# A minibinder against a DUF4242 domain-containing protein

The starting design was a 91-residue minibinder that laid its first and fourth helices against a helix and neighboring loops of its target, a DUF4242 domain-containing protein. All structures and outcomes described here came from computation, not from experiment.

Target sequence: MARFLIERHIPGIEKMGPAELKAVARKSNNVLAELGSTIRWEHSFILNGKTFCVYEAPDEELIREHARLSGFPCNSILPVAGLLDPSMGE

Starting binder sequence: QTVSDDMNELFEIVIDAIDNGTDVDEEEVEEIIEELGELDSSESMRRFRRALRREIRDLRRALRSADYRRRGQRVYNRILDLSLAYLYENQ

Backbone model:
């Protein structure tokens, strides 16, 4: 089980309102339910014309299958080696 | 008012109808679809609007069925696909 950062080029995503984003999230969640408990979406960051999505999965192949089934782009997939946050310097 | 604003309103209507098992207000939806055409006169928008009207008819049929959640879900996924295709064509 590993964590991945997925880049998705989605023109206009930063202009989507709450109901549009709800539809996007529901479509993703429906595909996740089909694929089973080994893939998990943590959250996504929305930028101008793209997202960076944080997923846990056993491998990249399941990430690509999620993208294929959902129809969302999967422009790059980067394995996450770790997390660093301010509490670690306390 | 932008195309994205109108699509957000449309998705709100569609999602509420599916979540509650209630029909959509056809006049409200048609007003939104007409406004989309006022915002963009392109051929891609004309195709998009025609496809949206077909999907709304399918949605209304789905909402009258015993299986309305599952059938409605398939319709709103197709509406989302149409919206994304339009955005890609007009980036």
């Amino acid at each position: 089980m590993a964590r991945f950062l997925i880049e998705r080029h989605i023109p206009g995503i930063e202009k989507m309102g709450p109901a549009e984003l709800k539809a996007v999230a529901r479509k993703s969640n429906n595909v996740l339910a089909e694929l089973g408990s080994t893939i998990r979406w943590e959250h996504s960051f929305i930028l101008n014309g793209k997202t960076f999505c944080v997923y846990e999965a056993p491998d990249e192949e399941l990430i690509r299958e999620h993208a294929r089934l959902s129809g969302f782009p999967c422009n790059s997939i980067l394995p996450v080696a770790g997390l660093l946050d301010p509490s670690m310097g306390e | 008012q932008t195309v994205s604003d109108d699509m957000n309103e449309l998705f709100e209507i569609v999602i509420d109808a599916i979540d509650n098992g209630t029909d959509v207000d056809e006049e409200e939806v048609e007003e939104i679809i007409e406004e989309l055409g006022e915002l963009d006169s392109s051929e891609s928008m004309r195709r998009f609007r025609r496809a949206l009207r077909r999907e709304i008819r399918d949605l209304r049929r789905a909402l009258r069925s015993a299986d309305y959640r599952r059938r409605g879900q398939r319709v709103y996924n197709r509406i989302l696909d149409l919206s994304l295709a339009y955005l890609y064509e007009n980036q």

On binder helix 1, S4, N8 and F11 gathered around target E20, while D19 formed a salt bridge with target R26. On helix 4, D81 paired with target K27, L80 and L84 covered a largely nonpolar surface, and Y88 reached target H9 and P11.

Each design below altered the parent, meaning the best binder up to that point.

## Helix 4 and the binder's loops

The first design combined L to I at position 80 with Q to F at position 91. The leucine had rested against target A23, V24 and K27, and the glutamine against P11. The pair was predicted to diminish binding and was dropped. Both new residues kept the same partners, so the contacts did not explain the loss.

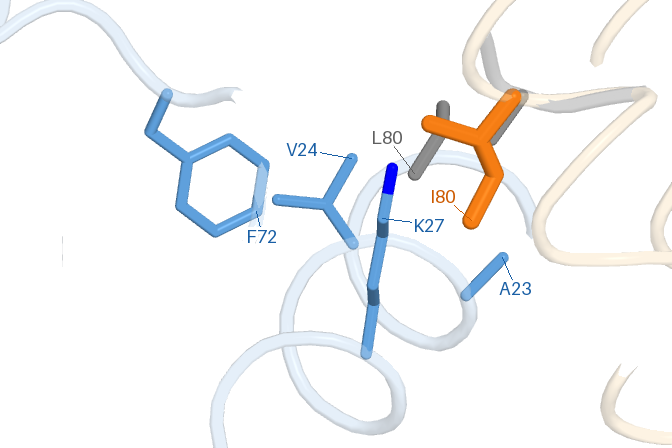
L to I at position 80 beside target A23, V24, K27 and F72, with the old side chain gray, the new one orange and target residues blue. These views use one predicted model apiece and draw its polar contacts as dashes; the text goes by what most predictions agree on, which may be fewer bonds.

Changing D to L at position 81 replaced the salt-bridge partner of target K27. This design was expected to be a much weaker binder than the parent. It could not be placed reliably on the target, perhaps because leucine offered the lysine no opposing charge.

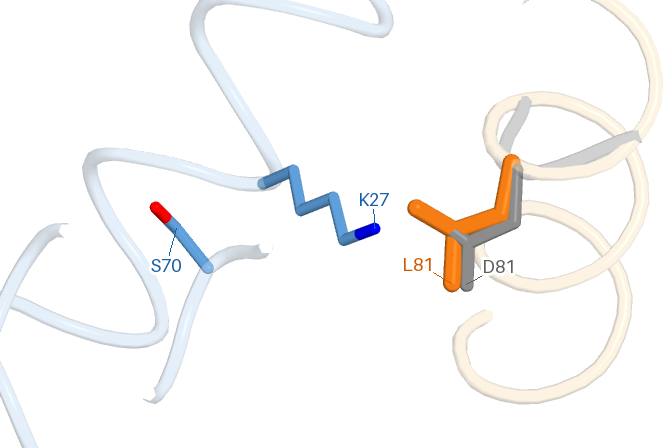
D to L at position 81, overlaid on the parent's pose, with target K27 and S70.

V to I at position 24 altered a binder loop residue that had no lasting contact with the target. Predicted binding was essentially unchanged, and the parent stayed. Isoleucine also remained clear of the target, which probably left its extra carbon with little to do.

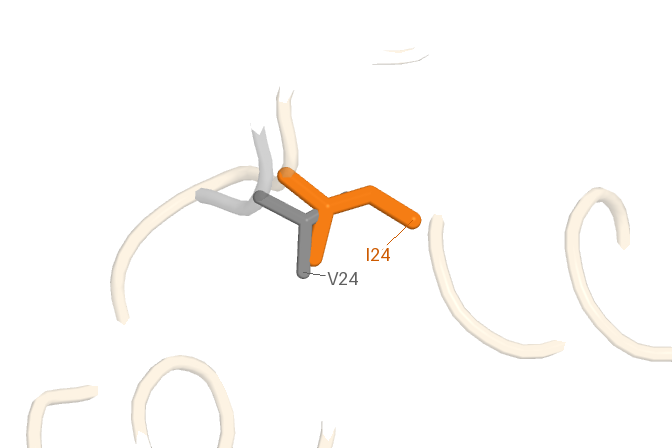
V to I at binder position 24, with no target residue near enough to draw.

The next design joined S to Y at position 83 with Y to F at position 88. The serine had lacked a regular partner, while Y88 had touched target P11 and hydrogen-bonded to the backbone of H9. Together the changes were predicted to boost binding greatly, and this design became the parent. Y83 lay against target E20 and hydrogen-bonded to it. F88 gave up the backbone bond but contacted target H9, P11 and P73, while binder S4 lost its packing against target K15. Broader aromatic coverage likely helped, though the gain could not be assigned to either change alone.

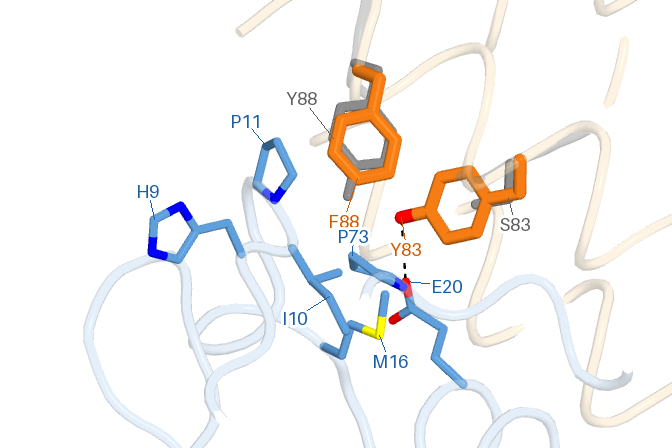
S to Y at position 83 and Y to F at position 88, with target H9, P11, E20 and P73.

## Around target E20

M to K at position 7 came with F to I at position 11. Both old residues had touched target E20, and the phenylalanine also covered A19 and A23. The result was a far poorer predicted binder. No dependable arrangement of the complex emerged; losing the ring, burying a charge, or both may have been responsible.

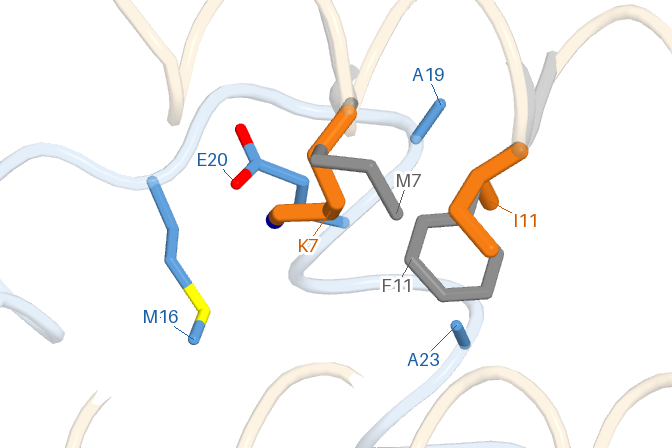
M to K at position 7 and F to I at position 11, overlaid on the parent's pose, with target M16, A19, E20 and A23.

S to K at position 4 replaced a serine that hydrogen-bonded to target E20 and the backbone of K15. The change was predicted to weaken binding sharply. The binder's placement became uncertain, suggesting that a long lysine could not reproduce the small hydroxyl's close bonds, even with an acidic partner nearby.

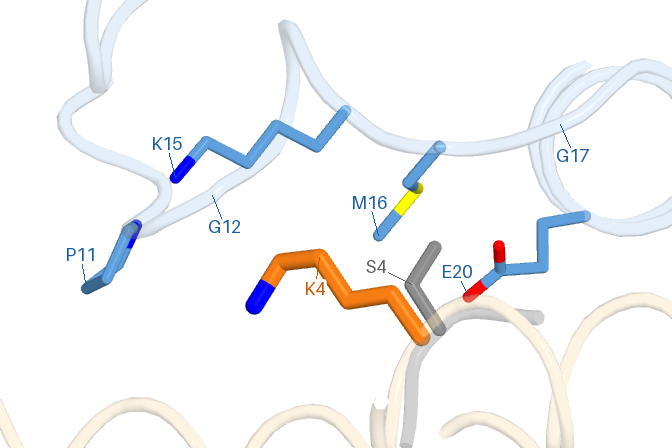
S to K at position 4, with target K15, M16, G17 and E20.

M to Q at position 7 exchanged the methionine lying against target E20. Predicted binding held about level, and methionine was retained. Glutamine only grazed E20, so close packing there seemed to contribute little.

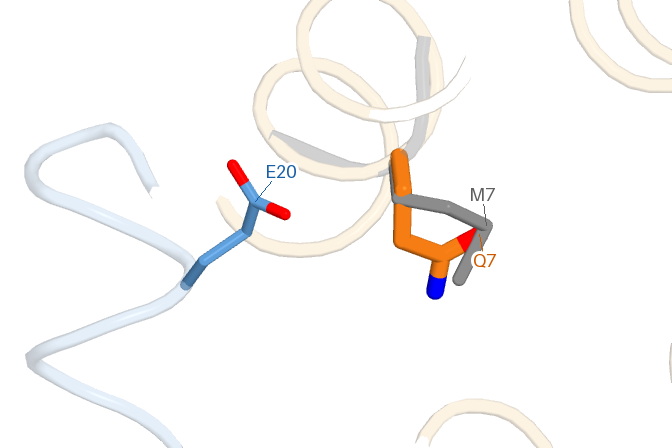
M to Q at position 7, with target E20.

Y to F at position 83 removed the hydroxyl that bonded to target E20. This design was expected to be a weaker binder, and tyrosine stayed. The ring still met E20, suggesting that the hydrogen bond was useful in this parent.

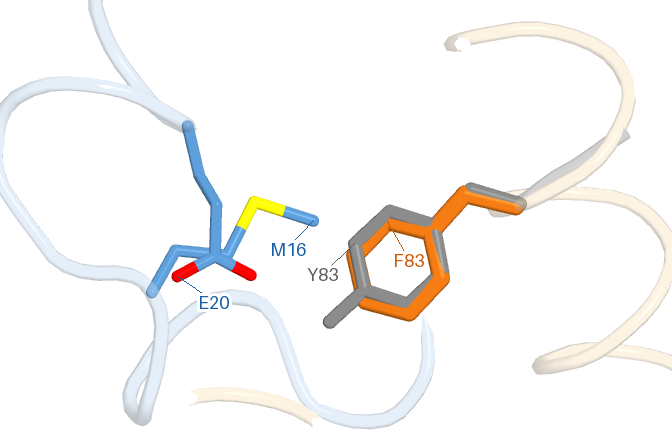
Y to F at position 83, with target M16 and E20.

L to Y at position 87 enlarged a residue that lightly brushed target P11 and M16. It was predicted to diminish binding severely. There was no trustworthy complex to inspect, but the space beside the target loop may have been too tight for tyrosine.

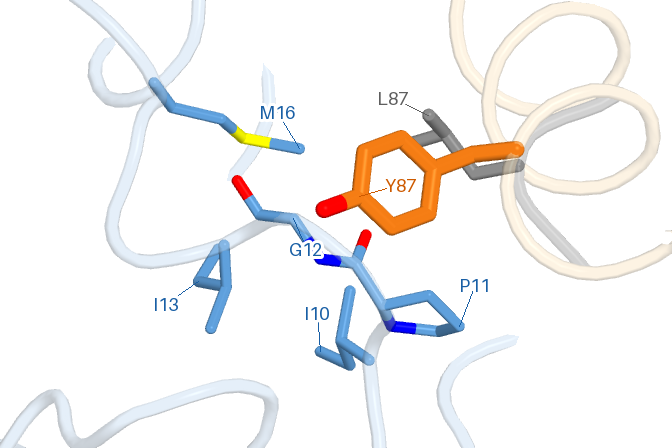
L to Y at position 87, overlaid on the parent's pose, with target I10, P11, G12, I13 and M16.

F to L at position 11 replaced the ring covering target A19, E20 and A23. A poorer predicted binder resulted, so phenylalanine remained. Leucine reached the same residues, but probably covered them less fully than a broad, flat ring.

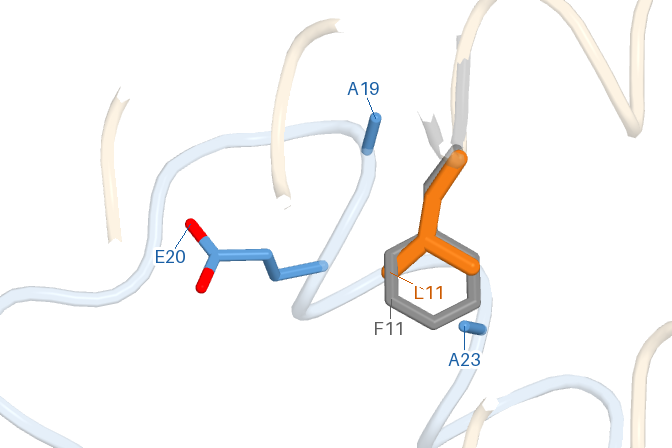
F to L at position 11, with target A19, E20 and A23.

## Around target R26 and N30

Q to N at position 73 shortened a side chain that, in this parent, leaned against target N30. The design was expected to bind about as well and was not adopted. Asparagine made no persistent contact, and binder Y76 lost its packing against target A23; apparently neither interaction was essential.

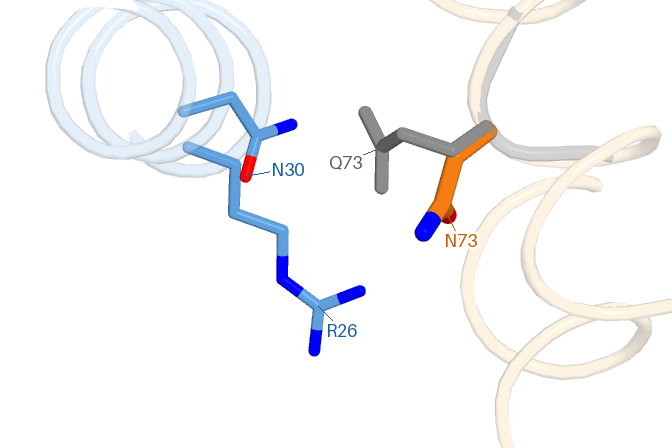
Q to N at position 73, with target R26 and N30.

Q to E at position 73 gave the same neighbor of target N30 a negative charge. This change was predicted to strengthen binding and was carried forward. E73 formed a salt bridge with target R26 and a hydrogen bond with N30, while binder I15 shifted its contact from target K22 to R26. Because glutamate and glutamine are nearly the same size, charge pairing was the likely benefit.

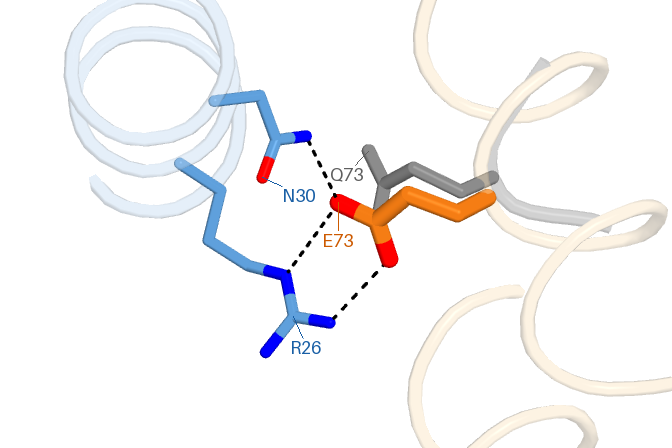
Q to E at position 73, with target R26 and N30.

Y to A at position 76 removed a side chain that touched target A23 and R26 and hydrogen-bonded to the A23 backbone. The design was a better predicted binder and became the parent. Alanine itself did not engage the target, but binder I15 gained contacts with target K22 and A23, while binder L80 lost contact with A23. Removing bulk may have let the helices settle more favorably, although the contacts alone did not establish this.

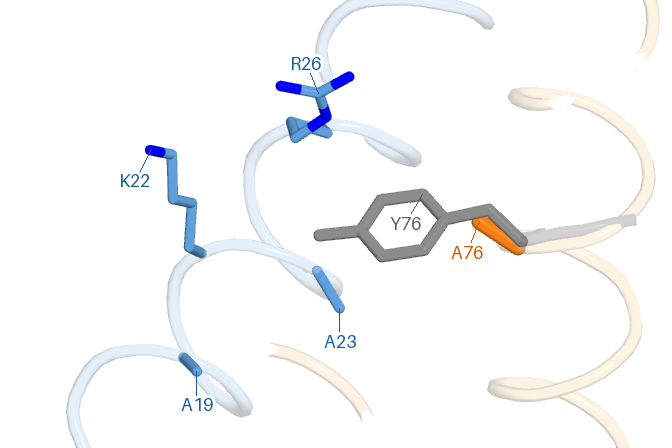
Y to A at position 76, with target A19, K22, A23 and R26.

## Along the two binding helices

E to Y at position 12 changed a residue that only skimmed target A19. It made no appreciable difference to predicted binding and was not kept. Tyrosine's contact was just as faint, probably because this position lay at the rim of the interface.

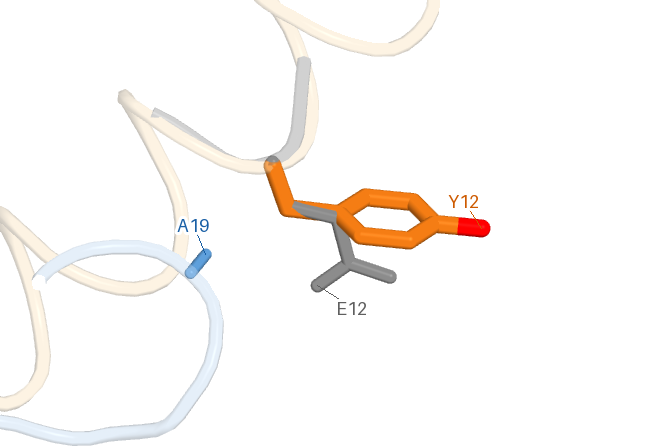
E to Y at position 12, with target A19.

Y to F at position 83 again removed the hydroxyl bonded to target E20, now in a parent carrying E73 and A76. This time predicted binding was about the same, and tyrosine was retained. Phenylalanine touched target M16 as well as E20, which may have offset the missing bond. The hydroxyl's value thus appeared to depend on the rest of the design.

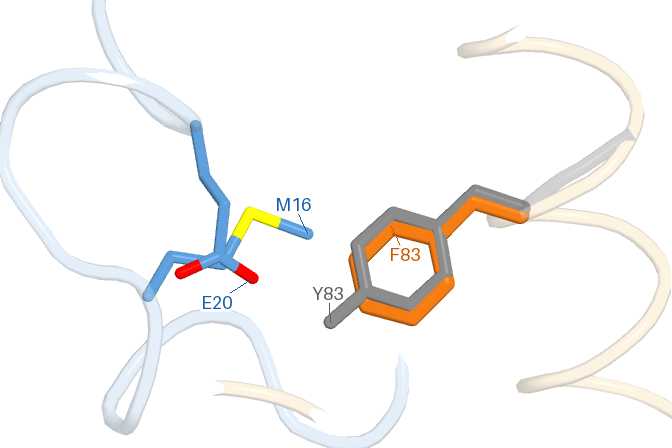
Y to F at position 83, beside target M16 and E20.

L to I at position 84 reshaped the side chain resting on target F72. The design was a comparable predicted binder, and the parent stood. Isoleucine preserved that contact, though binder F88 lost touch with target H9. Either nonpolar shape seemed acceptable.

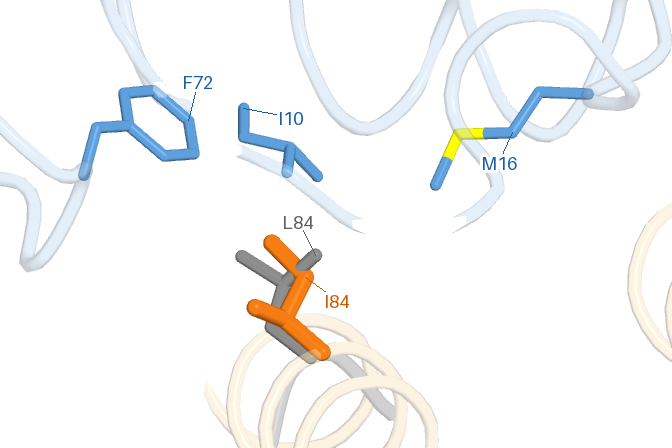
L to I at position 84, with target I10, M16 and F72.

I to L at position 15 made the reverse swap against target K22, A23 and R26. Binding was predicted to stay much the same, so isoleucine remained. Leucine kept those partners, and binder D19 gained a salt bridge with target K22, which may have been too exposed to water to add much.

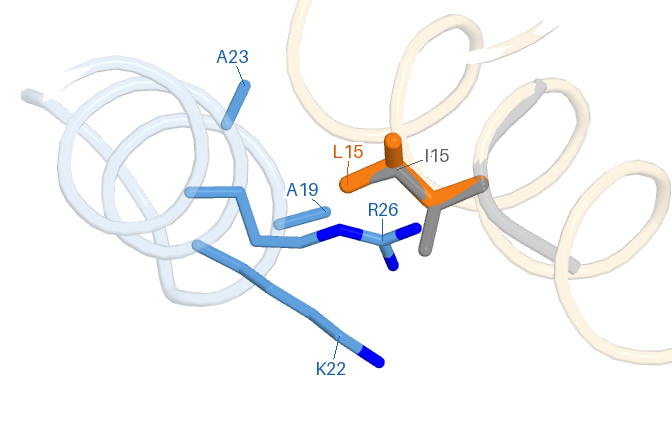
I to L at position 15, with target A19, K22, A23 and R26.

N to L at position 77 was paired with D to K at position 81. Both old residues had met target K27, the aspartate through a salt bridge. The combination was predicted to weaken binding greatly and was discarded. L77 touched target K27 and N30, but K81 found no stable partner. Binder I15, L80 and F88 also lost contact with target R26, F72 and H9, respectively. Losing the acid was a plausible cause, consistent with the earlier leucine at position 81, although L77 was never tested alone.

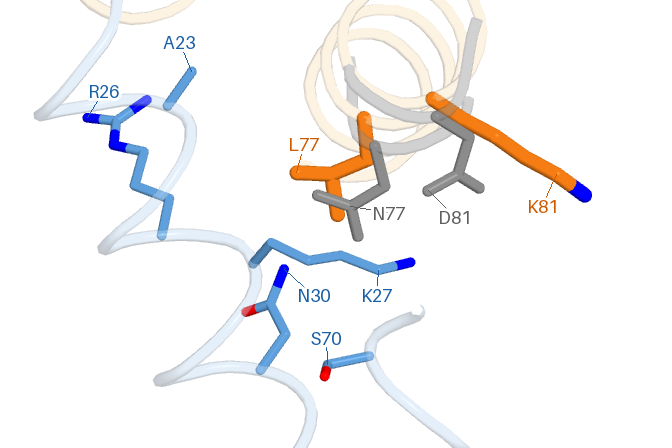
N to L at position 77 and D to K at position 81, with target R26, K27, N30 and S70.

## The whole interface

The best design carried Q to E at position 73, Y to A at position 76, S to Y at position 83 and Y to F at position 88. It was expected to be a much stronger binder than the starting design, and its interface was modelled with confidence.

Final binder sequence: QTVSDDMNELFEIVIDAIDNGTDVDEEEVEEIIEELGELDSSESMRRFRRALRREIRDLRRALRSADYRRRGERVANRILDLYLAYLFENQ

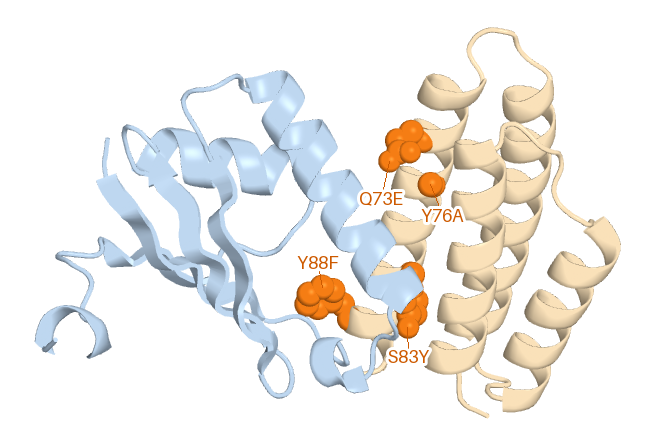
The final complex, with the target pale blue, the binder pale orange and side chains that differ from the start as orange spheres.

The predictions favored acidic binder residues facing the target's basic ones: E73 toward target R26, which binder D19 also met, and D81 toward target K27. Around target E20, they favored a small hydrogen-bonding residue at binder position 4 and phenylalanine at 11, alongside the backbone bonds of binder N8, which was never varied. Aromatic residues at 83 and 88 were favored as a pair, with the hydroxyl at 83 helping in only one of two parents.

Binder positions 15 and 84 accepted either leucine or isoleucine, and alanine was preferred to tyrosine at 76. Changes at 12 and 24 offered no gain, and isoleucine at 80 together with phenylalanine at 91 was unfavorable. The predictions argued most strongly against removing the acid at 81, placing lysine at 4 or tyrosine at 87, and combining lysine at 7 with isoleucine at 11.